Scientist: How does a binder cover a small aromatic and proline patch while also satisfying the charged loops around it? That is the problem at this site on UniProt protein Q8LAR0.

The target sequence is: FNDGLLPNGDFELGPRHSDMKGTQVINITAIPNWELSGFVEYIPSGHKQGDMILVVPKGAFAVRLGNEASIKQKISVKKGSYYSITFSAARTCAQDERLNVSVAPHHAVMPIQTVYSSSGWDLYSWAFKAQSDYADIVIHNPGVEEDPACGPLIDGVAMRALFPPRPTNKNILKNGGFEEGPWVLPNISSGVLIPPNSIDDHSPLPGWMVESLKAVKYIDSDHFSVPQGRRAVELVAGKESAVAQVVRTIPGKTYVLSFSVGDASNACAGSMIVEAFAGKDTIKVPYESKGKGGFKRSSLRFVAVSSRTRVMFYSTFYAMRNDDFSSLCGPVIDDVKLLSARRP

The starting minibinder, 92 residues long, is: SKVTIRIEITVPDPETAEKMAEELKEFIEWLAELLGLEVEIEVEVRGDTVIVTIKIKGDPEEVEYLVKLLEMWLEELAKKLGGRVEVEVERE

The two are predicted to dock like this:
Amino acid sequence: FNDGLLPNGDFELGPRHSDMKGTQVINITAIPNWELSGFVEYIPSGHKQGDMILVVPKGAFAVRLGNEASIKQKISVKKGSYYSITFSAARTCAQDERLNVSVAPHHAVMPIQTVYSSSGWDLYSWAFKAQSDYADIVIHNPGVEEDPACGPLIDGVAMRALFPPRPTNKNILKNGGFEEGPWVLPNISSGVLIPPNSIDDHSPLPGWMVESLKAVKYIDSDHFSVPQGRRAVELVAGKESAVAQVVRTIPGKTYVLSFSVGDASNACAGSMIVEAFAGKDTIKVPYESKGKGGFKRSSLRFVAVSSRTRVMFYSTFYAMRNDDFSSLCGPVIDDVKLLSARRP
Amino acid sequence: SKVTIRIEITVPDPETAEKMAEELKEFIEWLAELLGLEVEIEVEVRGDTVIVTIKIKGDPEEVEYLVKLLEMWLEELAKKLGGRVEVEVERE
């Protein structure tokens, strides 16, 4: 497998006319590279359904998953390796919408009713560890509505091999620069949502757990301002936005946790506070954002009390971008380092 | 409204061109049916090049929508195939 779009992951290769009834796909193999079930539609961008115009974020076509619909593709993978899946999704109905993404025996249910971008489309990510030389990737709408066509639009299904980083002699925190993460579609500037997770071996952000109720956003330097390197994390979604990592420490030894706090140059203005934790030690870092980029460094010096220390970044900042008044935004963290300190 | 579209697609090899020609005609017929448009489609394959001529009649808004959709779609398709596409539109 090569990183990027799955075969026909953008659905630009469509079904034969004989396999269609209007927009409904009536043959389960009609969309090249995909196996279908349930009520599936093949949607041209700008297609009008009643009062609704269905626009796709890129390209000409997307798939709509109606009642109990699924799409499936078998991909060659390396047993024991980690992979992330990225896809675009948008809801089309006023009701609760969700997608179940799975590679058996693992799955995640992703709610679509919370929209982070004003376009109505967001990029979602999920990760799995390959249990065999093949992965059956399934995206499924478990919903049942009176209108059988009701369900999310999906586009841009991509996959990336993840290489979990290891701590170094200098930096014991893994993936502190966030340079390892999900596939970022080159021409889509919304960032990639990393959903809440309880274990790091199912995180598309290796080394990090998303411990908030809602996702965080993975951003790239081609579309956003990032403090260092090509990637960063934006703590979006208000009330509770948090990422964490447990690291090995030596009890009694002094460490310094250092990190950048900034804004993504996405018109996210306001009085931000990012709280950093190392075990029970904490620091609150205020950042007055003008939404035009920039960052500041901060640090937390602490003495480890355990062989395992939980490092966490947390934000309650809740705002919409000033340029569209609809897209969620928040503070950016990057360039996280945990180094042992020399005694003064 | 009446529009003629000429599409010239160059692909890596003649076998790909023949397969594309069959698929394009069927797919454009589907879009026309979906939009309630009348189409006449002529397809010619010259080596590694597919030439598609489409004469479209129908509601002006739906004709312009189909033209824009085809331009967008064919640009994406050409990228996938490692080829290139040229589209000329003649409005009457």

Colleague: It uses two helices. The first lays F27, W30 and L31 over the target's Y42, P44 and F61, while the second adds L69 and W73 and reaches neighbouring loops. Every structure and binding judgement here comes from computation, not experiment.

Scientist: With the start as the current lead, what do the binder substitutions M20I and E62L do?

Colleague: Predicted affinity probably falls. Neither position, in the first and second helix respectively, has a steady target contact before or after. Binder E26 loses its packing against target R16 and H17, though the contacts don't show why.

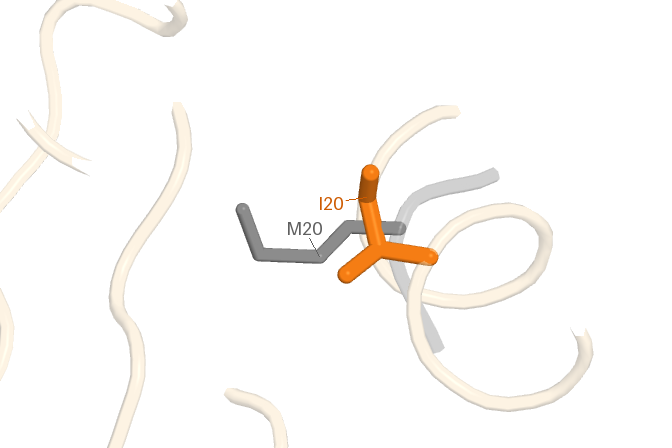
M20I is shown with the old side chain gray and the new one orange; target residues, blue in close-ups, are too distant to appear here. In every panel, a dashed line is a polar contact in that particular model; a bond that most other predictions lack is treated as absent in the text.

Scientist: What about M20I with E26Q?

Colleague: The modelled interface deteriorates. In the first helix, E26 forms a salt bridge with target R16 and a hydrogen bond to the H17 backbone, whereas glutamine only grazes that loop. Some second-helix packing goes too. Losing the charge is a plausible cause, although E26Q isn't tested alone.

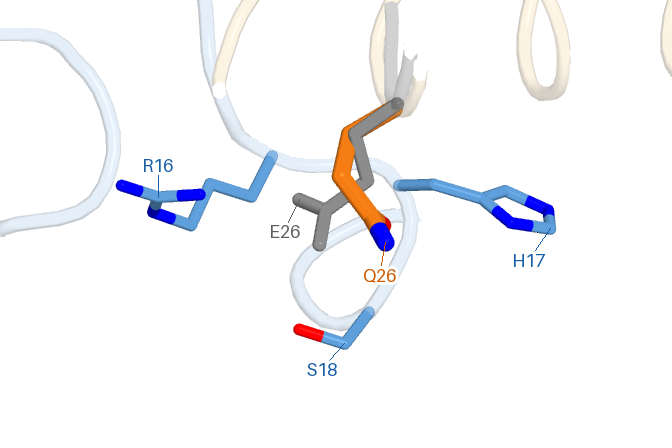
E26Q is shown beside target R16, H17 and S18.

Scientist: And M20I with K68E?

Colleague: Predicted affinity is about unchanged, so the start remains the current lead. K68E reverses a charge in the second helix, but neither substituted position engages the target in either form.

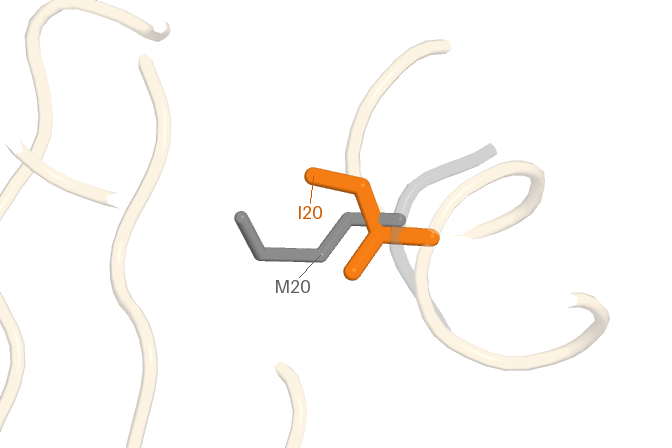
M20I is shown with no target residue near enough to draw.

Scientist: Suppose M20I comes with E23Q.

Colleague: The modelled interface improves, and both substitutions enter the current lead. Neither first-helix position makes a steady target contact, so contacts don't explain the gain. E23Q removes a negative charge with little change in size, which may matter, since M20I brings no gain in its other pairings.

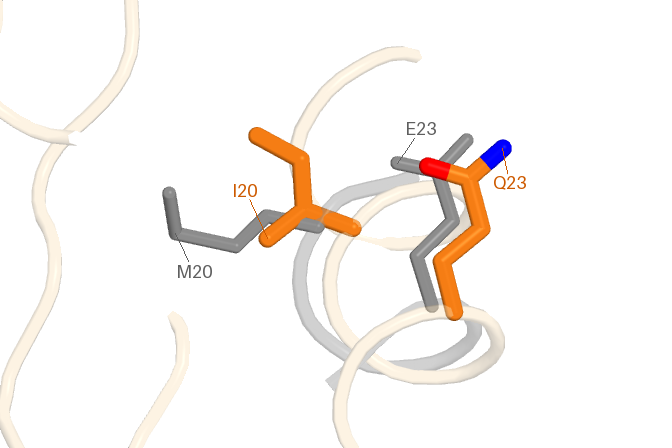
E23Q and M20I are shown with no target residue in range.

Scientist: From there, what happens with Q23E and Y65W?

Colleague: Predicted affinity falls sharply. In the second helix, Y65 hydrogen-bonds to the backbone of target S45 and H47. The bulkier tryptophan reaches target P44 and keeps the S45 bond, but loses the one to H47. The restored binder E23 just brushes target R16. Either substitution could be responsible.

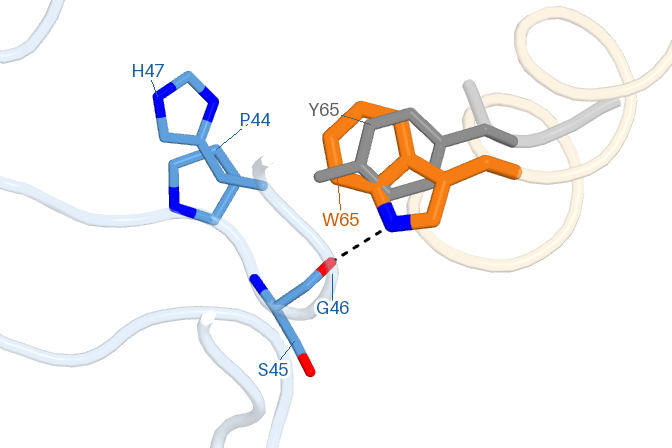
Y65W is shown with target P44, S45, G46 and H47.

Scientist: How does Q23E fare with E76D?

Colleague: That variant is expected to reduce affinity greatly. In the current lead, second-helix E76 sits near the like-charged target D10, but compensates with a salt bridge to K58 and packing against E12 and G59. The shorter aspartate loses those contacts and lies near both D10 and E12, suggesting uncompensated repulsion. Q23E makes no steady contact, yet may contribute.

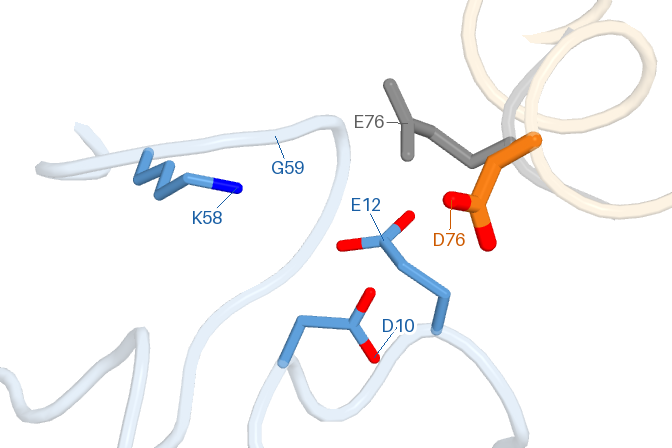
E76D is shown among target D10, E12, K58 and G59.

Scientist: And Q23E with E29Y?

Colleague: The modelled interface deteriorates severely. First-helix position 29 only skims target H17 as either residue, so the ring gains nothing evident. Elsewhere, packing is lost between binder E26 and target R16, and between binder E76 and target G59. Three large losses now share Q23E, which casts suspicion on it without isolating it.

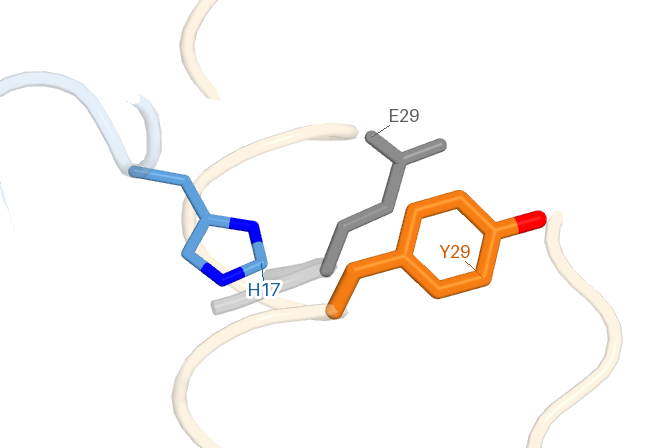
E29Y is shown next to target H17.

Scientist: What do V63I, V67I and M72L do together in the second helix?

Colleague: Predicted affinity holds roughly level, and they aren't kept. Positions 63 and 67 have no steady target contact. Leucine at 72 retains methionine's contact with target A60 and adds G59, while binder Y65 gains packing against target H47. Losses elsewhere, including binder E76's salt bridge to target K58, may offset this.

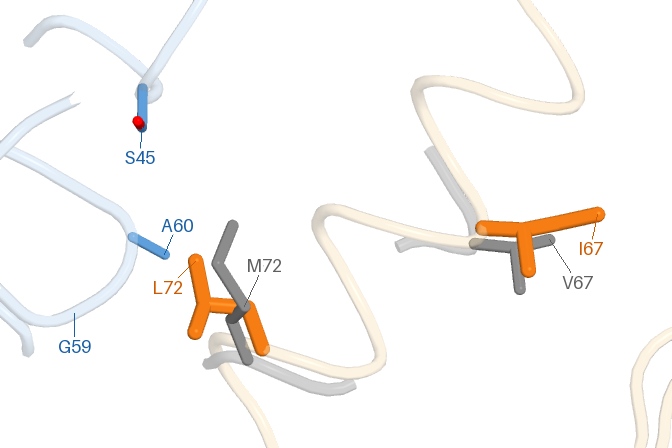
M72L and V67I are shown with target S45, G59 and A60.

Scientist: What about F27L alone?

Colleague: Predicted affinity rises, and this variant becomes the current lead. In the first helix, phenylalanine lies against target G14, Y42 and F61, whereas leucine meets only F61. Perhaps the smaller hydrophobic side chain lets the helix settle more comfortably. Touching more residues doesn't necessarily mean fitting better.

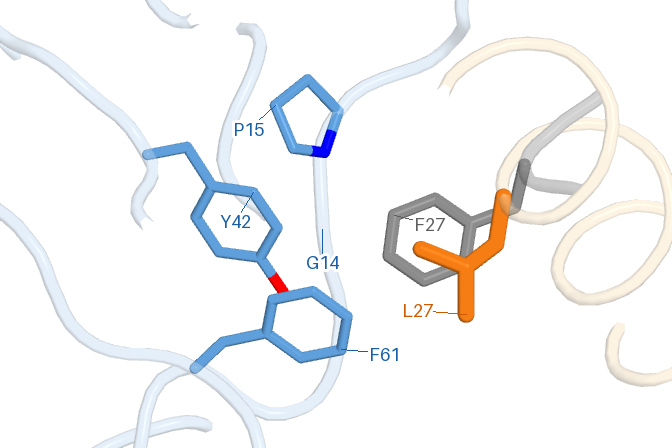
F27L is shown with target G14, P15, Y42 and F61.

Scientist: What follows from I20W, Q23E and L27F?

Colleague: Together they are expected to reduce affinity. Binder W20 reaches target L13, position 23 loses its faint contact there, and F27 regains target Y42. However, binder E26 loses its hydrogen bond to the target's H17 backbone. The added bulk might shift the first helix, but no single substitution can take the blame.

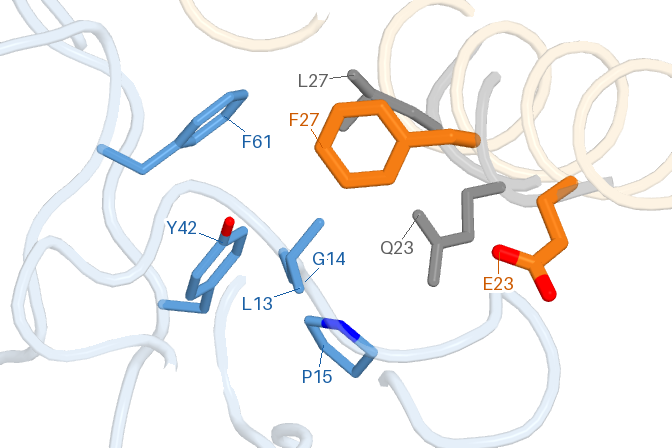
L27F and Q23E are shown with target L13, G14, P15, Y42 and F61.

Scientist: How about M72T?

Colleague: The modelled interface is about as good as before, and the current lead stays. Threonine, though smaller and more polar, rests against target G59 and A60 just as methionine does. This position seems tolerant.

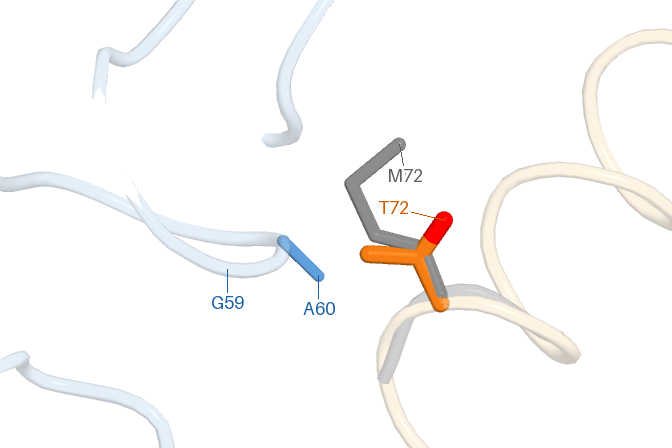
M72T is shown against target G59 and A60.

Scientist: What if Q23E and L27F are combined with K79E?

Colleague: Predicted affinity falls steeply. Binder E23 gains a salt bridge to target R16 and F27 recovers its broader contacts, but E26 again loses its bond to the target's H17 backbone. In the second helix, K79E removes a glancing contact with target N187. The shares are inseparable, but a new salt bridge evidently doesn't guarantee a gain.

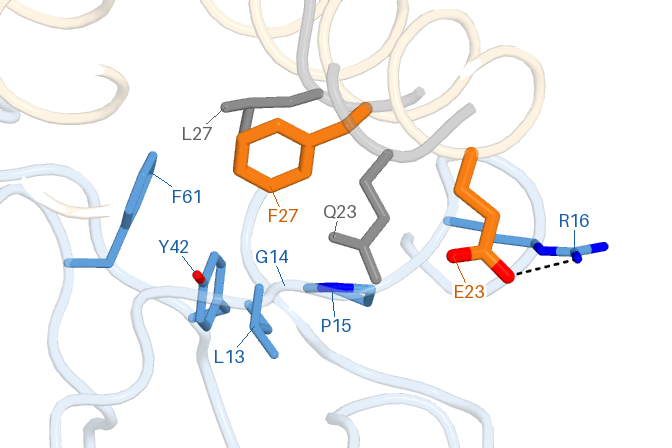
L27F and Q23E are shown with target residues including R16, Y42 and F61.

Scientist: And Q23Y with E26D?

Colleague: The pair is expected to enhance affinity slightly, and both join the current lead. Where glutamine only grazes target L13, tyrosine lies against it and hydrogen-bonds to the G14 backbone. Aspartate at binder position 26 keeps the negative charge, the packing against target R16 and the H17 backbone bond, and adds packing against H17. A ring with a polar tip plausibly suits this loop, though the credit belongs to the pair.

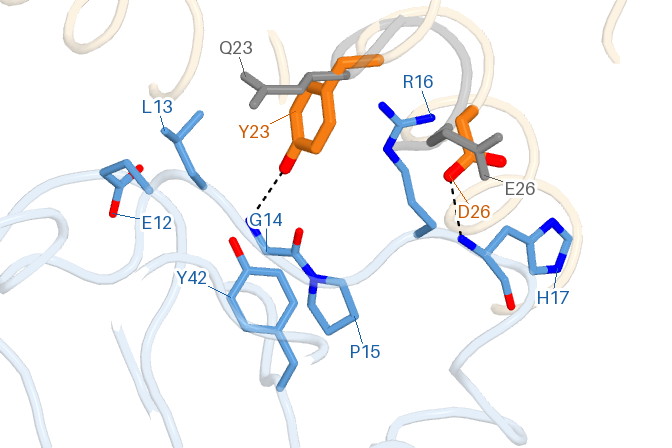
E26D and Q23Y are shown along the target loop from E12 to H17, with target Y42.

Scientist: What does Y65S do?

Colleague: It leaves predicted affinity essentially unchanged, so tyrosine stays. Serine gives up the contacts with target S45, G46 and H47, including the backbone hydrogen bonds. Meanwhile binder E62 gains a salt bridge to target K48, and binder L69 reaches target S45, possibly compensating. That makes a lost hydrogen bond alone an unlikely explanation for the Y65W variant's decline.

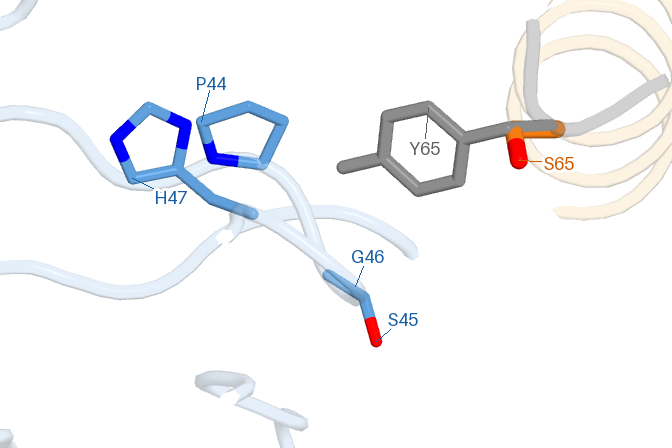
Y65S is shown beside target P44, S45, G46 and H47.

Scientist: Which design comes out best overall?

Colleague: The one carrying M20I, E23Y, E26D and F27L relative to the start. Its modelled interface is far better than the original and is confidently predicted.

Its sequence is: SKVTIRIEITVPDPETAEKIAEYLKDLIEWLAELLGLEVEIEVEVRGDTVIVTIKIKGDPEEVEYLVKLLEMWLEELAKKLGGRVEVEVERE

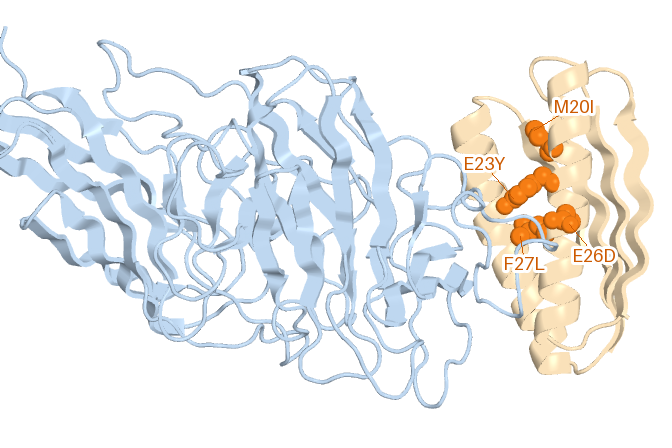
The final complex is shown with the target pale blue, the binder pale orange and side chains that differ from the start as orange spheres.

Scientist: So what does this target want from a binder?

Colleague: The predictions favor a hydrophobic centre with polar contacts around it. Binder W30 spans target Y42, P44 and F61, W73 covers A60 and F61, and both hydrogen-bond to loop backbone. Binder L31, L34 and L69 surround target P44. None of these is varied, so their importance is inferred from contacts. At binder position 27, leucine is favored over phenylalanine, the one gain traced to a single substitution.

Around that centre, the models favor binder Y23 against target L13 and G14, and an acidic residue at 26 beside target R16 and H17. They retain binder E76 reaching target K58, and binder K80 pairing with target D10. Binder positions 65 and 72 tolerate smaller polar residues.

The predictions argue against glutamate at binder position 23, since every variant restoring it does worse. They also suggest avoiding a neutral amide at 26 or a shorter acid at 76, although each of these warnings rests on combined substitutions.